The binder covers a largely acidic surface of an S1 motif domain-containing protein from Paenibacillus. This surface runs from a few strands, across a long glutamate-rich loop, to a second loop that presents valine, tyrosine and proline side chains. The 68-residue minibinder meets it with its first and third helices.

Target sequence: MEYYRLRFEESDENYYFEIDDDRNVLRQVIEDEEHWVVSSRPDEELHFCLYEQDFDQSMDGADGEDISREQFEQVWAQAMQPYRKGWERVKSHYKPGDKVTGVVEVSYPQGIILSLPNDAFGIVADDECAQFVPVEHRYPGHMLKTVVTGFDEVNDWVKLSCRPG

Starting binder sequence: MKLRELRLMFQIAIRAEKFAKKYGKKVLSKEEAEKLMKKFIEEAEKEGKSFKELFKDFELSLYEAIFK

Structure prediction before any mutation:
Amino acid sequence: MEYYRLRFEESDENYYFEIDDDRNVLRQVIEDEEHWVVSSRPDEELHFCLYEQDFDQSMDGADGEDISREQFEQVWAQAMQPYRKGWERVKSHYKPGDKVTGVVEVSYPQGIILSLPNDAFGIVADDECAQFVPVEHRYPGHMLKTVVTGFDEVNDWVKLSCRPG
Amino acid sequence: MKLRELRLMFQIAIRAEKFAKKYGKKVLSKEEAEKLMKKFIEEAEKEGKSFKELFKDFELSLYEAIFK
Repeated sequence: MEYYRLRFEESDENYYFEIDDDRNVLRQVIEDEEHWVVSSRPDEELHFCLYEQDFDQSMDGADGEDISREQFEQVWAQAMQPYRKGWERVKSHYKPGDKVTGVVEVSYPQGIILSLPNDAFGIVADDECAQFVPVEHRYPGHMLKTVVTGFDEVNDWVKLSCRPG
Repeated sequence: MKLRELRLMFQIAIRAEKFAKKYGKKVLSKEEAEKLMKKFIEEAEKEGKSFKELFKDFELSLYEAIFK
């Protein structure tokens, strides 16, 4: 796992990335003065925003540097802070075995992101869901019937399965 | 339109392309995707659409083209 910061001096933006061994971006924060966009949540302007290209491609007009995991985690925690109380409420509302219908929002390397009732977001592994739901019914805008299997405390996502219950 | 919004439009197209390839579906050419992106940007400007609406409308159109 590698961690990078890209700074855009002209716009005073900082981009922070968590990158896996296959060069996929797993987590991202955009810091624009007091406006923070975190990849685990939808933004009012950018929606779900995560870099989709191989990271070896440079971004124009940016100065890049390696950062530590600890530096990334501090930025991540700050970007996620506004959602912390909502996350505790979401964890109190859902439990493993609950049936929930969500709407497909975006496909990330981690899997399919769903919007759920009560301002929650869920994640289902694409390869797991493919065993039960044809791909024609799993792209953005589709509703998926799912079962809660747990919680992702890193991204504050409800873990889900497409297995019929 | 700022450079970061334009980057997101391209990332949406790349995401849809990766999805299409994974499931053996038709992949839009770079030219087709750019033409569609330009169309949606122009319509959003004329109609005063938010960036959120633009991105959602564009993404849906890409998937409909893949699966039609």

All structures and binding effects described here are computed, and none has been measured. Substitutions are always in the binder, and each mutant is built from and compared with the best design so far.

The first mutant changes arginine 7 to alanine and glutamate 59 to aspartate. Arg7, in helix 1, lies against target Phe8 and hydrogen-bonds to target Tyr15, while Glu59, in helix 3, rests on target Pro140. The result is a large predicted loss, with no reliable binding pose. Either shortened side chain could be responsible.

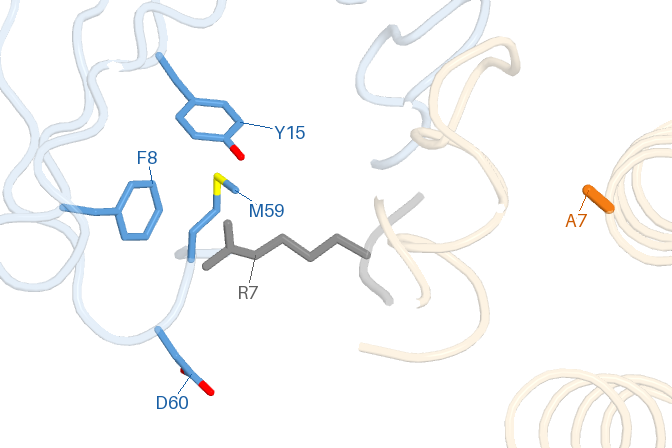
Arginine 7 to alanine, overlaid on the earlier pose, with the old side chain gray, the new one orange and target residues, including Phe8 and Tyr15, blue. The close-ups each come from a single predicted structure, whose polar contacts are dashed; the description keeps to bonds found in a majority of the models.

Glutamate 59 to aspartate is next paired with glutamine 11 to glutamate. Gln11, in helix 1, contacts target Tyr51 and hydrogen-bonds to the backbone of target Glu52. Again the predicted loss is large and the placement uncertain. The shared Asp59 is a suspect, but is never tested alone.

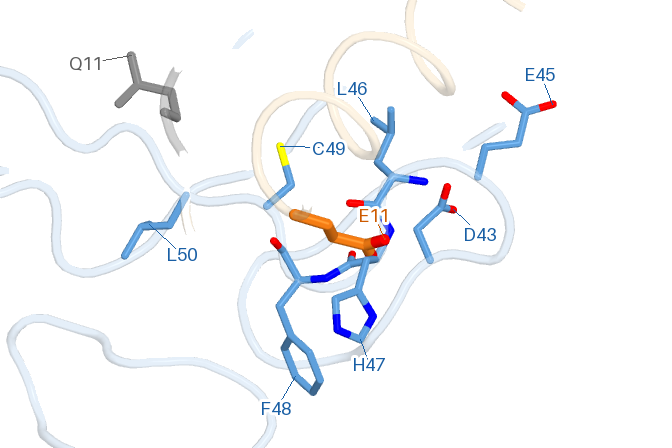
Glutamine 11 to glutamate, overlaid on the earlier pose near target Cys49 and Leu50.

Another mutant combines lysine 18 to arginine, tyrosine 63 to lysine and phenylalanine 67 to leucine. Lys18 hydrogen-bonds to the backbone of target Glu52. In helix 3, Tyr63 covers target Tyr139 and Pro140, and Phe67 covers target Val135, Glu136 and Tyr139. A large predicted loss follows. No dependable complex emerges, possibly because this loop needs the broad faces of aromatic rings.

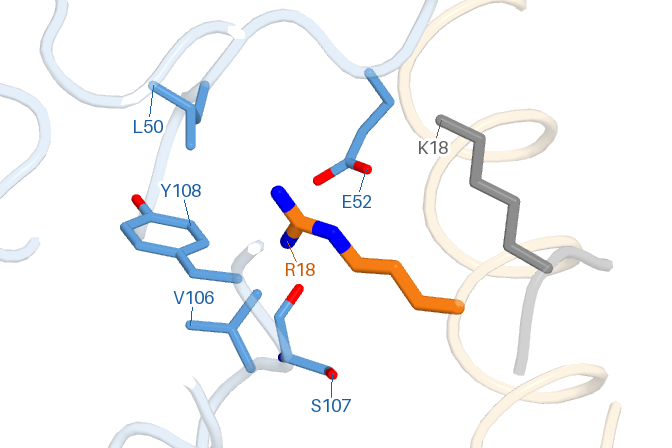
Lysine 18 to arginine, overlaid on the earlier pose near target Glu52 and Val106.

Glutamine 11 to phenylalanine, glutamate 59 to aspartate and phenylalanine 67 to glycine alter contacts with target Tyr51, Pro140 and Tyr139, respectively. They bring a large predicted loss and an unresolved pose. Glycine removes a side chain and tends to destabilize helices, which may contribute.

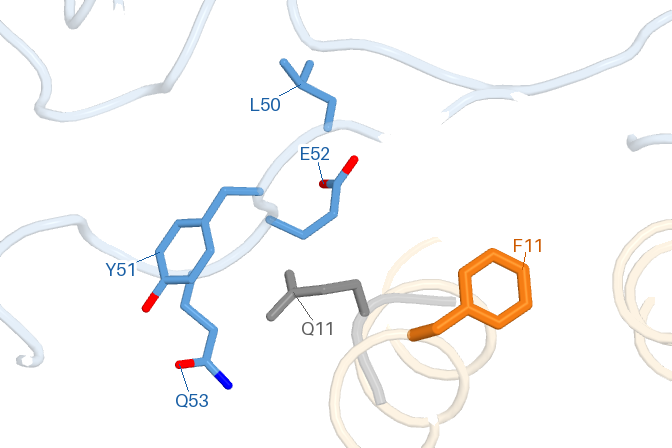
Glutamine 11 to phenylalanine, overlaid on the earlier pose near target Tyr51 and Glu52.

Glutamine 11 to phenylalanine, beside target Tyr51, is then joined by tyrosine 63 to leucine, over target Tyr139 and Pro140. The predicted loss is large, and the binder cannot be placed reliably. Plausibly, it misses the hydrogen bond from Gln11, the ring of Tyr63, or both.

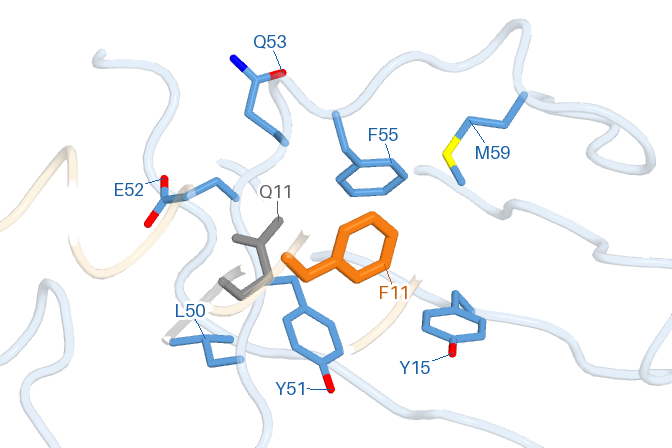
Glutamine 11 to phenylalanine beside target Tyr51, Glu52 and Gln53.

Arginine 15 to glutamate comes with tyrosine 63 to asparagine and phenylalanine 67 to isoleucine. Arg15, in helix 1, touches target Val106 and forms a salt bridge with target Glu52, and both rings meet target Tyr139. This mutant shows a large predicted loss, without a trustworthy pose. Charge repulsion and reduced aromatic packing are both likely costs.

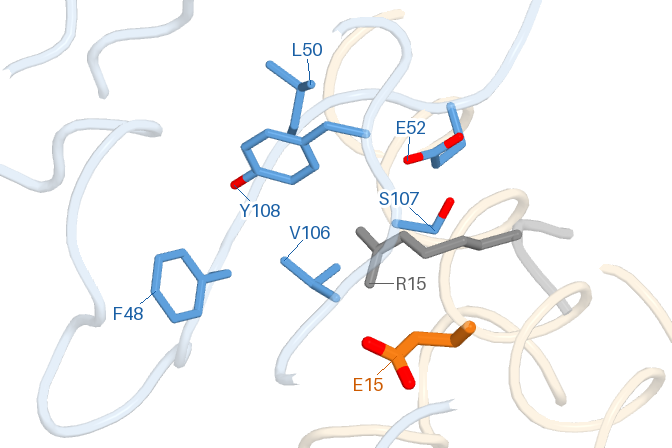
Arginine 15 to glutamate, overlaid on the earlier pose near target Glu52 and Val106.

Glutamate 59 to glutamine and tyrosine 63 to arginine replace residues resting on target Pro140. A large predicted loss leaves the binding geometry undefined. Flexible, charged arginine may be a poor substitute for a ring against proline.

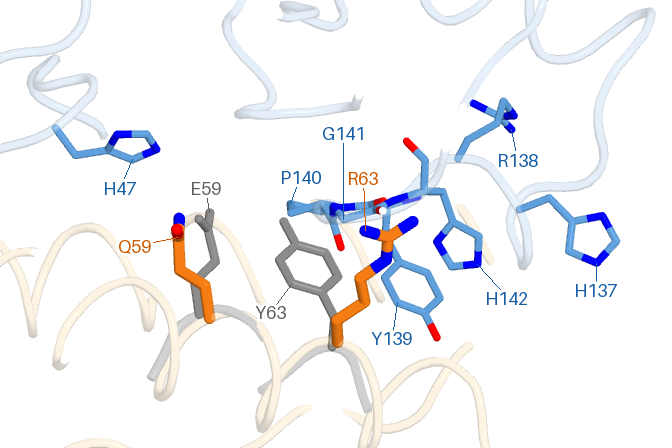
Tyrosine 63 to arginine and glutamate 59 to glutamine, overlaid on the earlier pose near target Tyr139 and Pro140.

Glutamine 11 to tyrosine, beside target Tyr51, accompanies phenylalanine 55 to methionine, where helix 3 meets target Glu45 and Leu46. The pair gives a predicted loss. Its contacts are uncertain, but a ring may be too bulky at position 11.

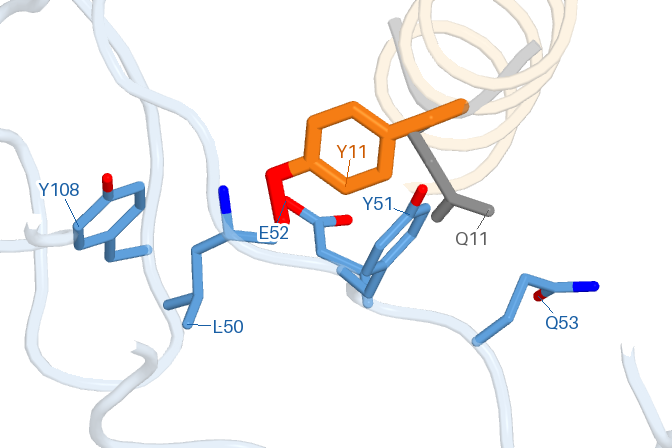
Glutamine 11 to tyrosine beside target Tyr51 and Glu52.

The next mutant changes arginine 15 to alanine, lysine 18 to aspartate and phenylalanine 19 to leucine. Both basic residues engage target Glu52, and Phe19 reaches from helix 1 to target Val135 and Tyr139. There is a large predicted loss and no settled pose, perhaps because an acid now lies near target Glu52 in place of positive charges.

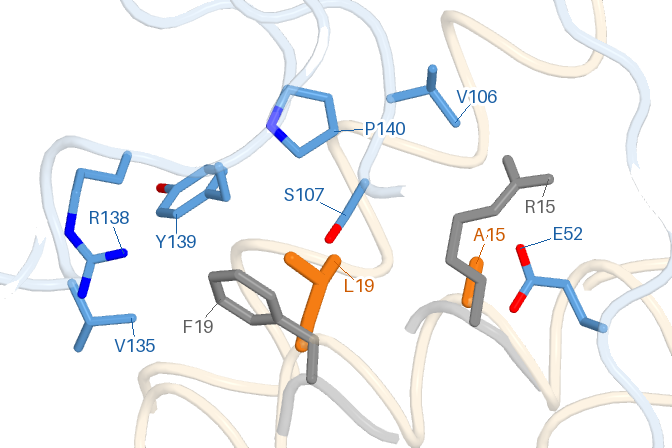
Arginine 15 to alanine and phenylalanine 19 to leucine, overlaid on the earlier pose near target Glu52, Val135 and Tyr139.

Glutamate 5 to aspartate, glutamine 11 to asparagine and phenylalanine 51 to methionine are made together. Binder Glu5 sits near the like charge of target Glu45, which binder Phe51 grazes, and Gln11 bonds to the backbone of target Glu52. A predicted gain makes this the best design so far, and all three substitutions carry forward. Asn11 hydrogen-bonds to the backbone of target Leu50 and Glu52 and lies against target Tyr51 and Glu52, while Asp5 and Met51 make only marginal contact. The shorter amide may fit this loop better, although its effect is not isolated.

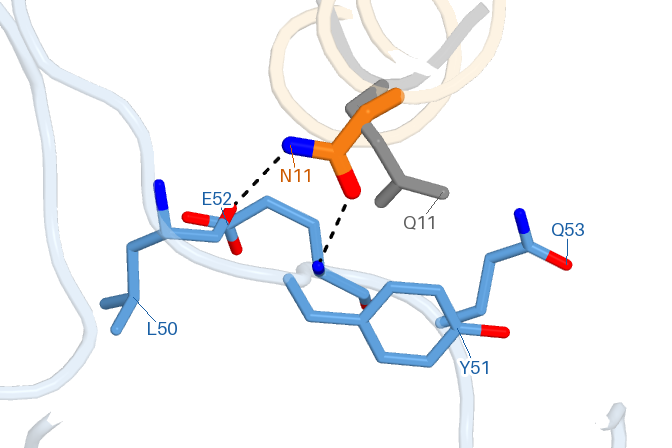
Glutamine 11 to asparagine beside target Leu50, Tyr51 and Glu52.

Asparagine 11 to glutamine reverses that backbone-binding substitution, alongside isoleucine 14 to alanine, which lies against target Glu52 and Gln53. The outcome is a predicted loss. Gln11 touches target Tyr51 without the backbone bonds, and Ala14 retains only target Glu52. A new hydrogen bond from Lys18 to target Asn24 apparently does not compensate.

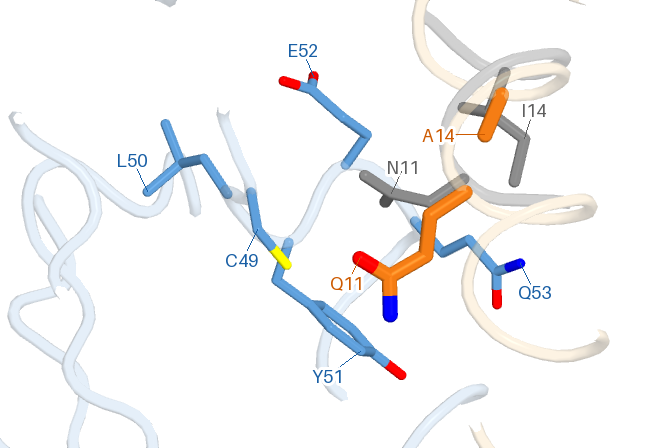
Asparagine 11 to glutamine and isoleucine 14 to alanine beside target Tyr51, Glu52 and Gln53.

Leucine 3 to tyrosine replaces a glancing contact with target Glu10, and isoleucine 14 to glutamate replaces the packing against target Glu52 and Gln53. A predicted loss results. Tyr3 finds no stable partner and Glu14 only skims the loop, though Lys18 gains a salt bridge to target Glu52. Position 14 probably benefits from nonpolar bulk.

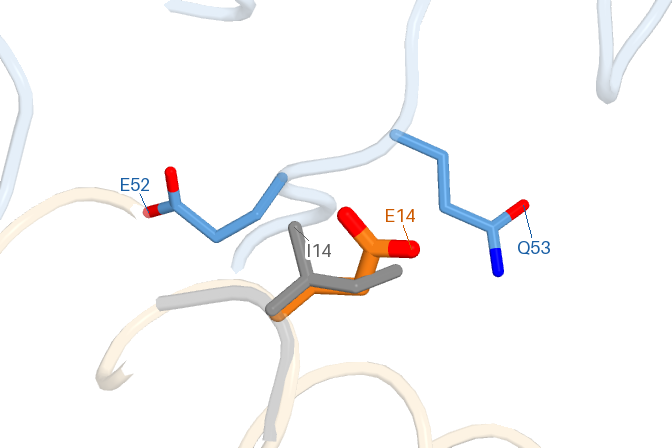
Isoleucine 14 to glutamate beside target Glu52 and Gln53.

Arginine 7 to tyrosine, at target Phe8, is combined with lysine 56 to asparagine, where helix 3 leans on target His47. This yields a predicted loss, with contacts too uncertain to interpret. Removing positive charge may weaken attraction to the acidic surface.

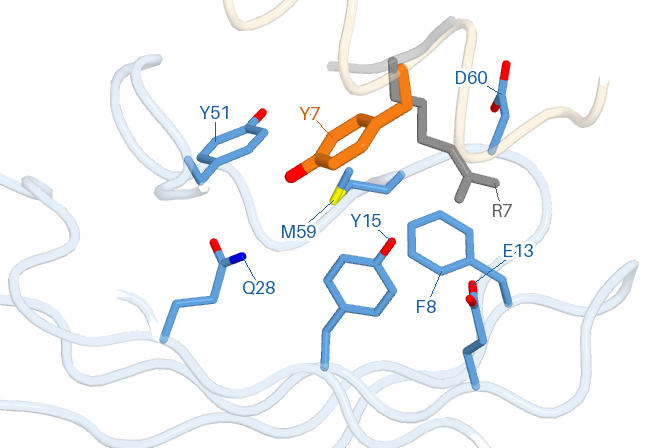
Arginine 7 to tyrosine beside target Phe8, Glu13 and Tyr15.

Arginine 7 to leucine, phenylalanine 55 to histidine and lysine 56 to glutamate change the partners of target Phe8, Leu46 and His47, respectively. The combination produces a predicted loss. Leu7 meets target Phe8 and Met59, His55 bonds to the backbone of target Glu45, and Glu56 scarcely reaches target His47. Leu3 also gains target Phe8, and Arg15 bonds to the backbone of target Leu50 and Ser107. These added contacts do not explain the outcome, but the more negative charge might.

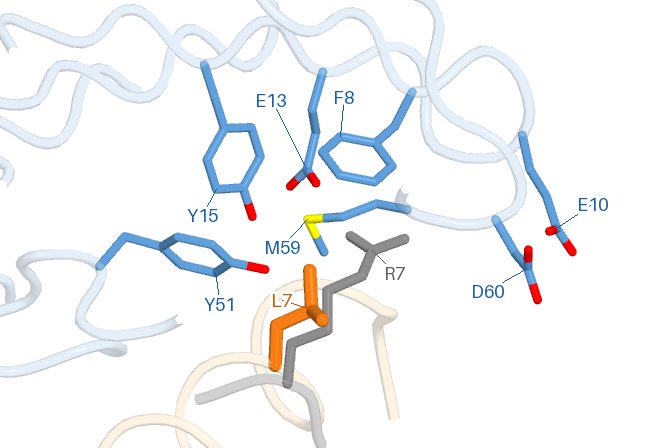
Arginine 7 to leucine beside target Phe8 and Met59.

Arginine 15 to isoleucine, at the salt bridge with target Glu52, is tested with lysine 56 to asparagine, at target His47. Here the predicted loss is large and no pose is convincing. Every mutant lacking Arg15 fares similarly, suggesting that its charge pairing matters.

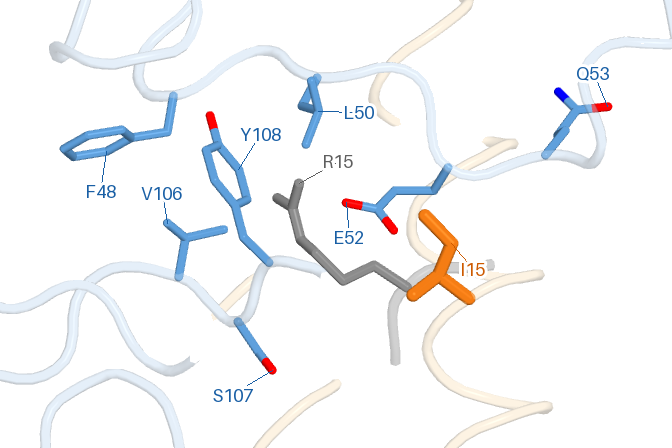
Arginine 15 to isoleucine, overlaid on the earlier pose near target Glu52 and Val106.

Leucine 8 to threonine and asparagine 11 to glutamate both face the long loop, where Leu8 touches target Leu46 and Cys49 and Asn11 bonds to the backbone. Predicted binding is essentially unchanged, and neither substitution is kept. Thr8 merely brushes target Leu46. Glu11 packs against target Tyr51 and Glu52, keeps the backbone bond to the latter and adds a hydrogen bond to target Gln53, which may offset the lost contacts.

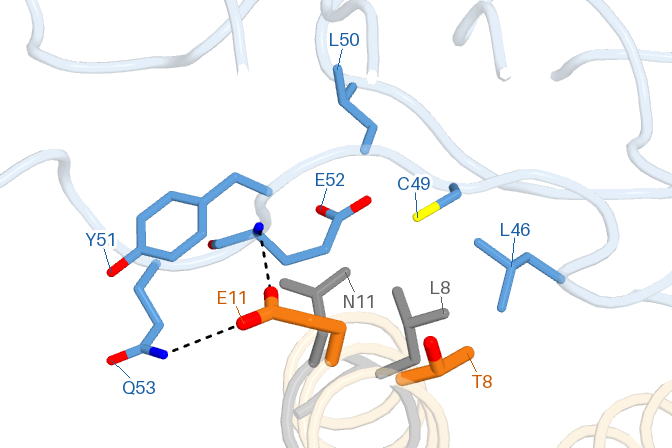
Asparagine 11 to glutamate and leucine 8 to threonine beside target Leu46, Tyr51 and Gln53.

Arginine 4 to glutamate, phenylalanine 19 to methionine and tyrosine 23 to alanine span helix 1. Arg4 forms salt bridges with target Glu13, Asp32 and Glu45, Phe19 touches target Val135 and Tyr139, and Tyr23 hydrogen-bonds to target Asp126 and Arg138. The mutant incurs a predicted loss and lacks a clear pose. Repulsion of Glu4 by the acidic cluster and removal of the Tyr23 bonds are plausible causes.

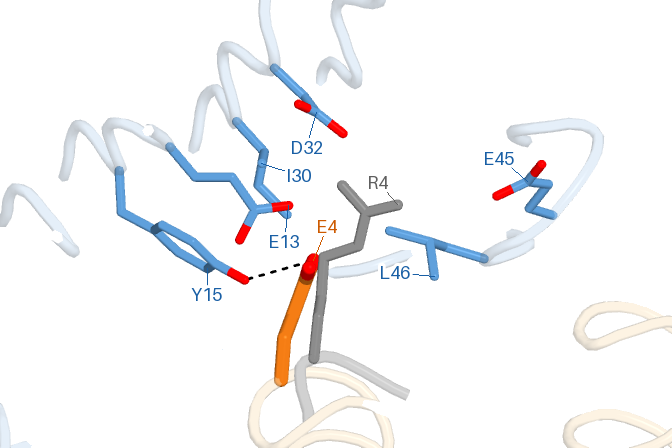
Arginine 4 to glutamate beside target Glu13, Asp32 and Glu45.

Leucine 8 to glutamine changes the residue against target Leu46 and Cys49, and phenylalanine 19 to valine the one against target Val135 and Tyr139. The predicted gain is large, and both carry forward into the best design so far. Gln8 hydrogen-bonds to the backbone of target Leu46 and Phe48 while still touching target Cys49, and Val19 makes no lasting contact. Lys2 and Lys18 gain salt bridges to target Glu45 and Glu52, respectively, although Asp5 now approaches the like charge of target Glu45. The backbone bonds are a likely explanation, but neither substitution is tested alone.

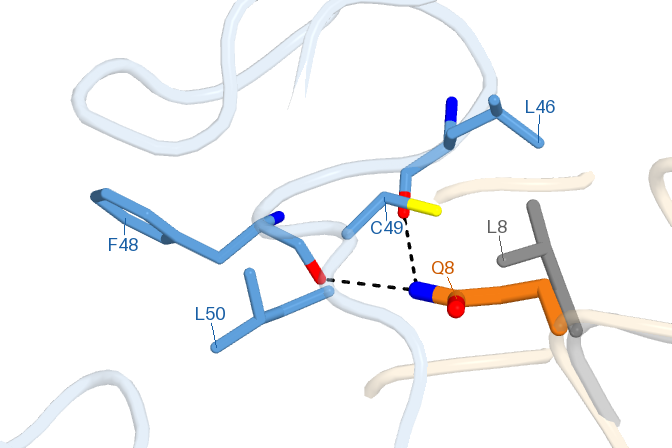
Leucine 8 to glutamine beside target Leu46, Phe48 and Cys49.

Asparagine 11 to valine is paired with lysine 22 to arginine. Asn11 bonds to the backbone of target Glu52, and Lys22, late in helix 1, forms salt bridges with target Asp126 and Asp127. The pair registers a predicted loss. Val11 keeps only target Tyr51 and Arg22 only target Asp126, so the missing polar contacts probably account for it.

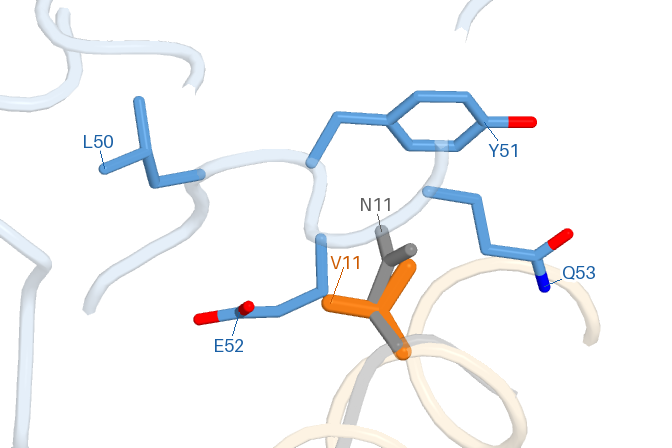
Asparagine 11 to valine beside target Tyr51 and Glu52.

The best design overall carries glutamate 5 to aspartate, leucine 8 to glutamine, glutamine 11 to asparagine, phenylalanine 19 to valine and phenylalanine 51 to methionine. It shows a large predicted gain over the start, with a confidently modelled interface.

Final binder sequence: MKLRDLRQMFNIAIRAEKVAKKYGKKVLSKEEAEKLMKKFIEEAEKEGKSMKELFKDFELSLYEAIFK

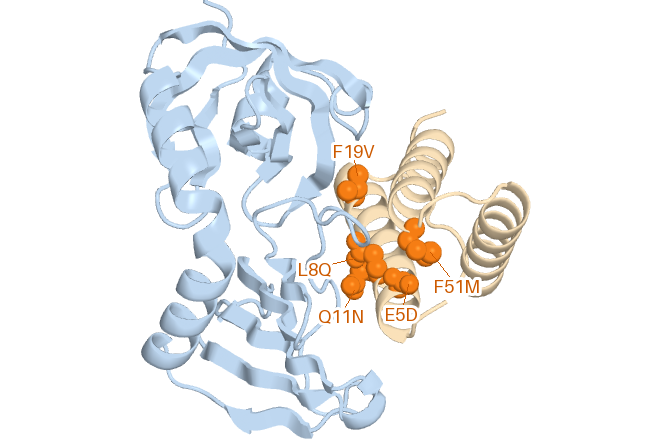
The final complex, with the target pale blue, the binder pale orange and the side chains that differ from the start as orange spheres.

The predictions favor a binder that hydrogen-bonds to the backbone of the target's long loop through amides, with glutamine at position 8 and asparagine at 11. They also favor positive charge facing the target's acids, at binder Arg4, Arg7, Arg15, Lys18 and Lys22, along with Lys56 beside target His47. Nonpolar Ile14 and Phe55 pack against the long loop, Tyr23 supplies further hydrogen bonds, and Glu59 with aromatic Tyr63 and Phe67 covers the target loop around Tyr139 and Pro140. A ring at binder position 19 is dispensable. The predictions disfavor removing or reversing the positive charges, placing aromatic or nonpolar residues at 11, shrinking or charging 14, and replacing Glu59 or the helix 3 rings at 63 and 67. Because every mutant combines substitutions, each of these preferences remains an inference.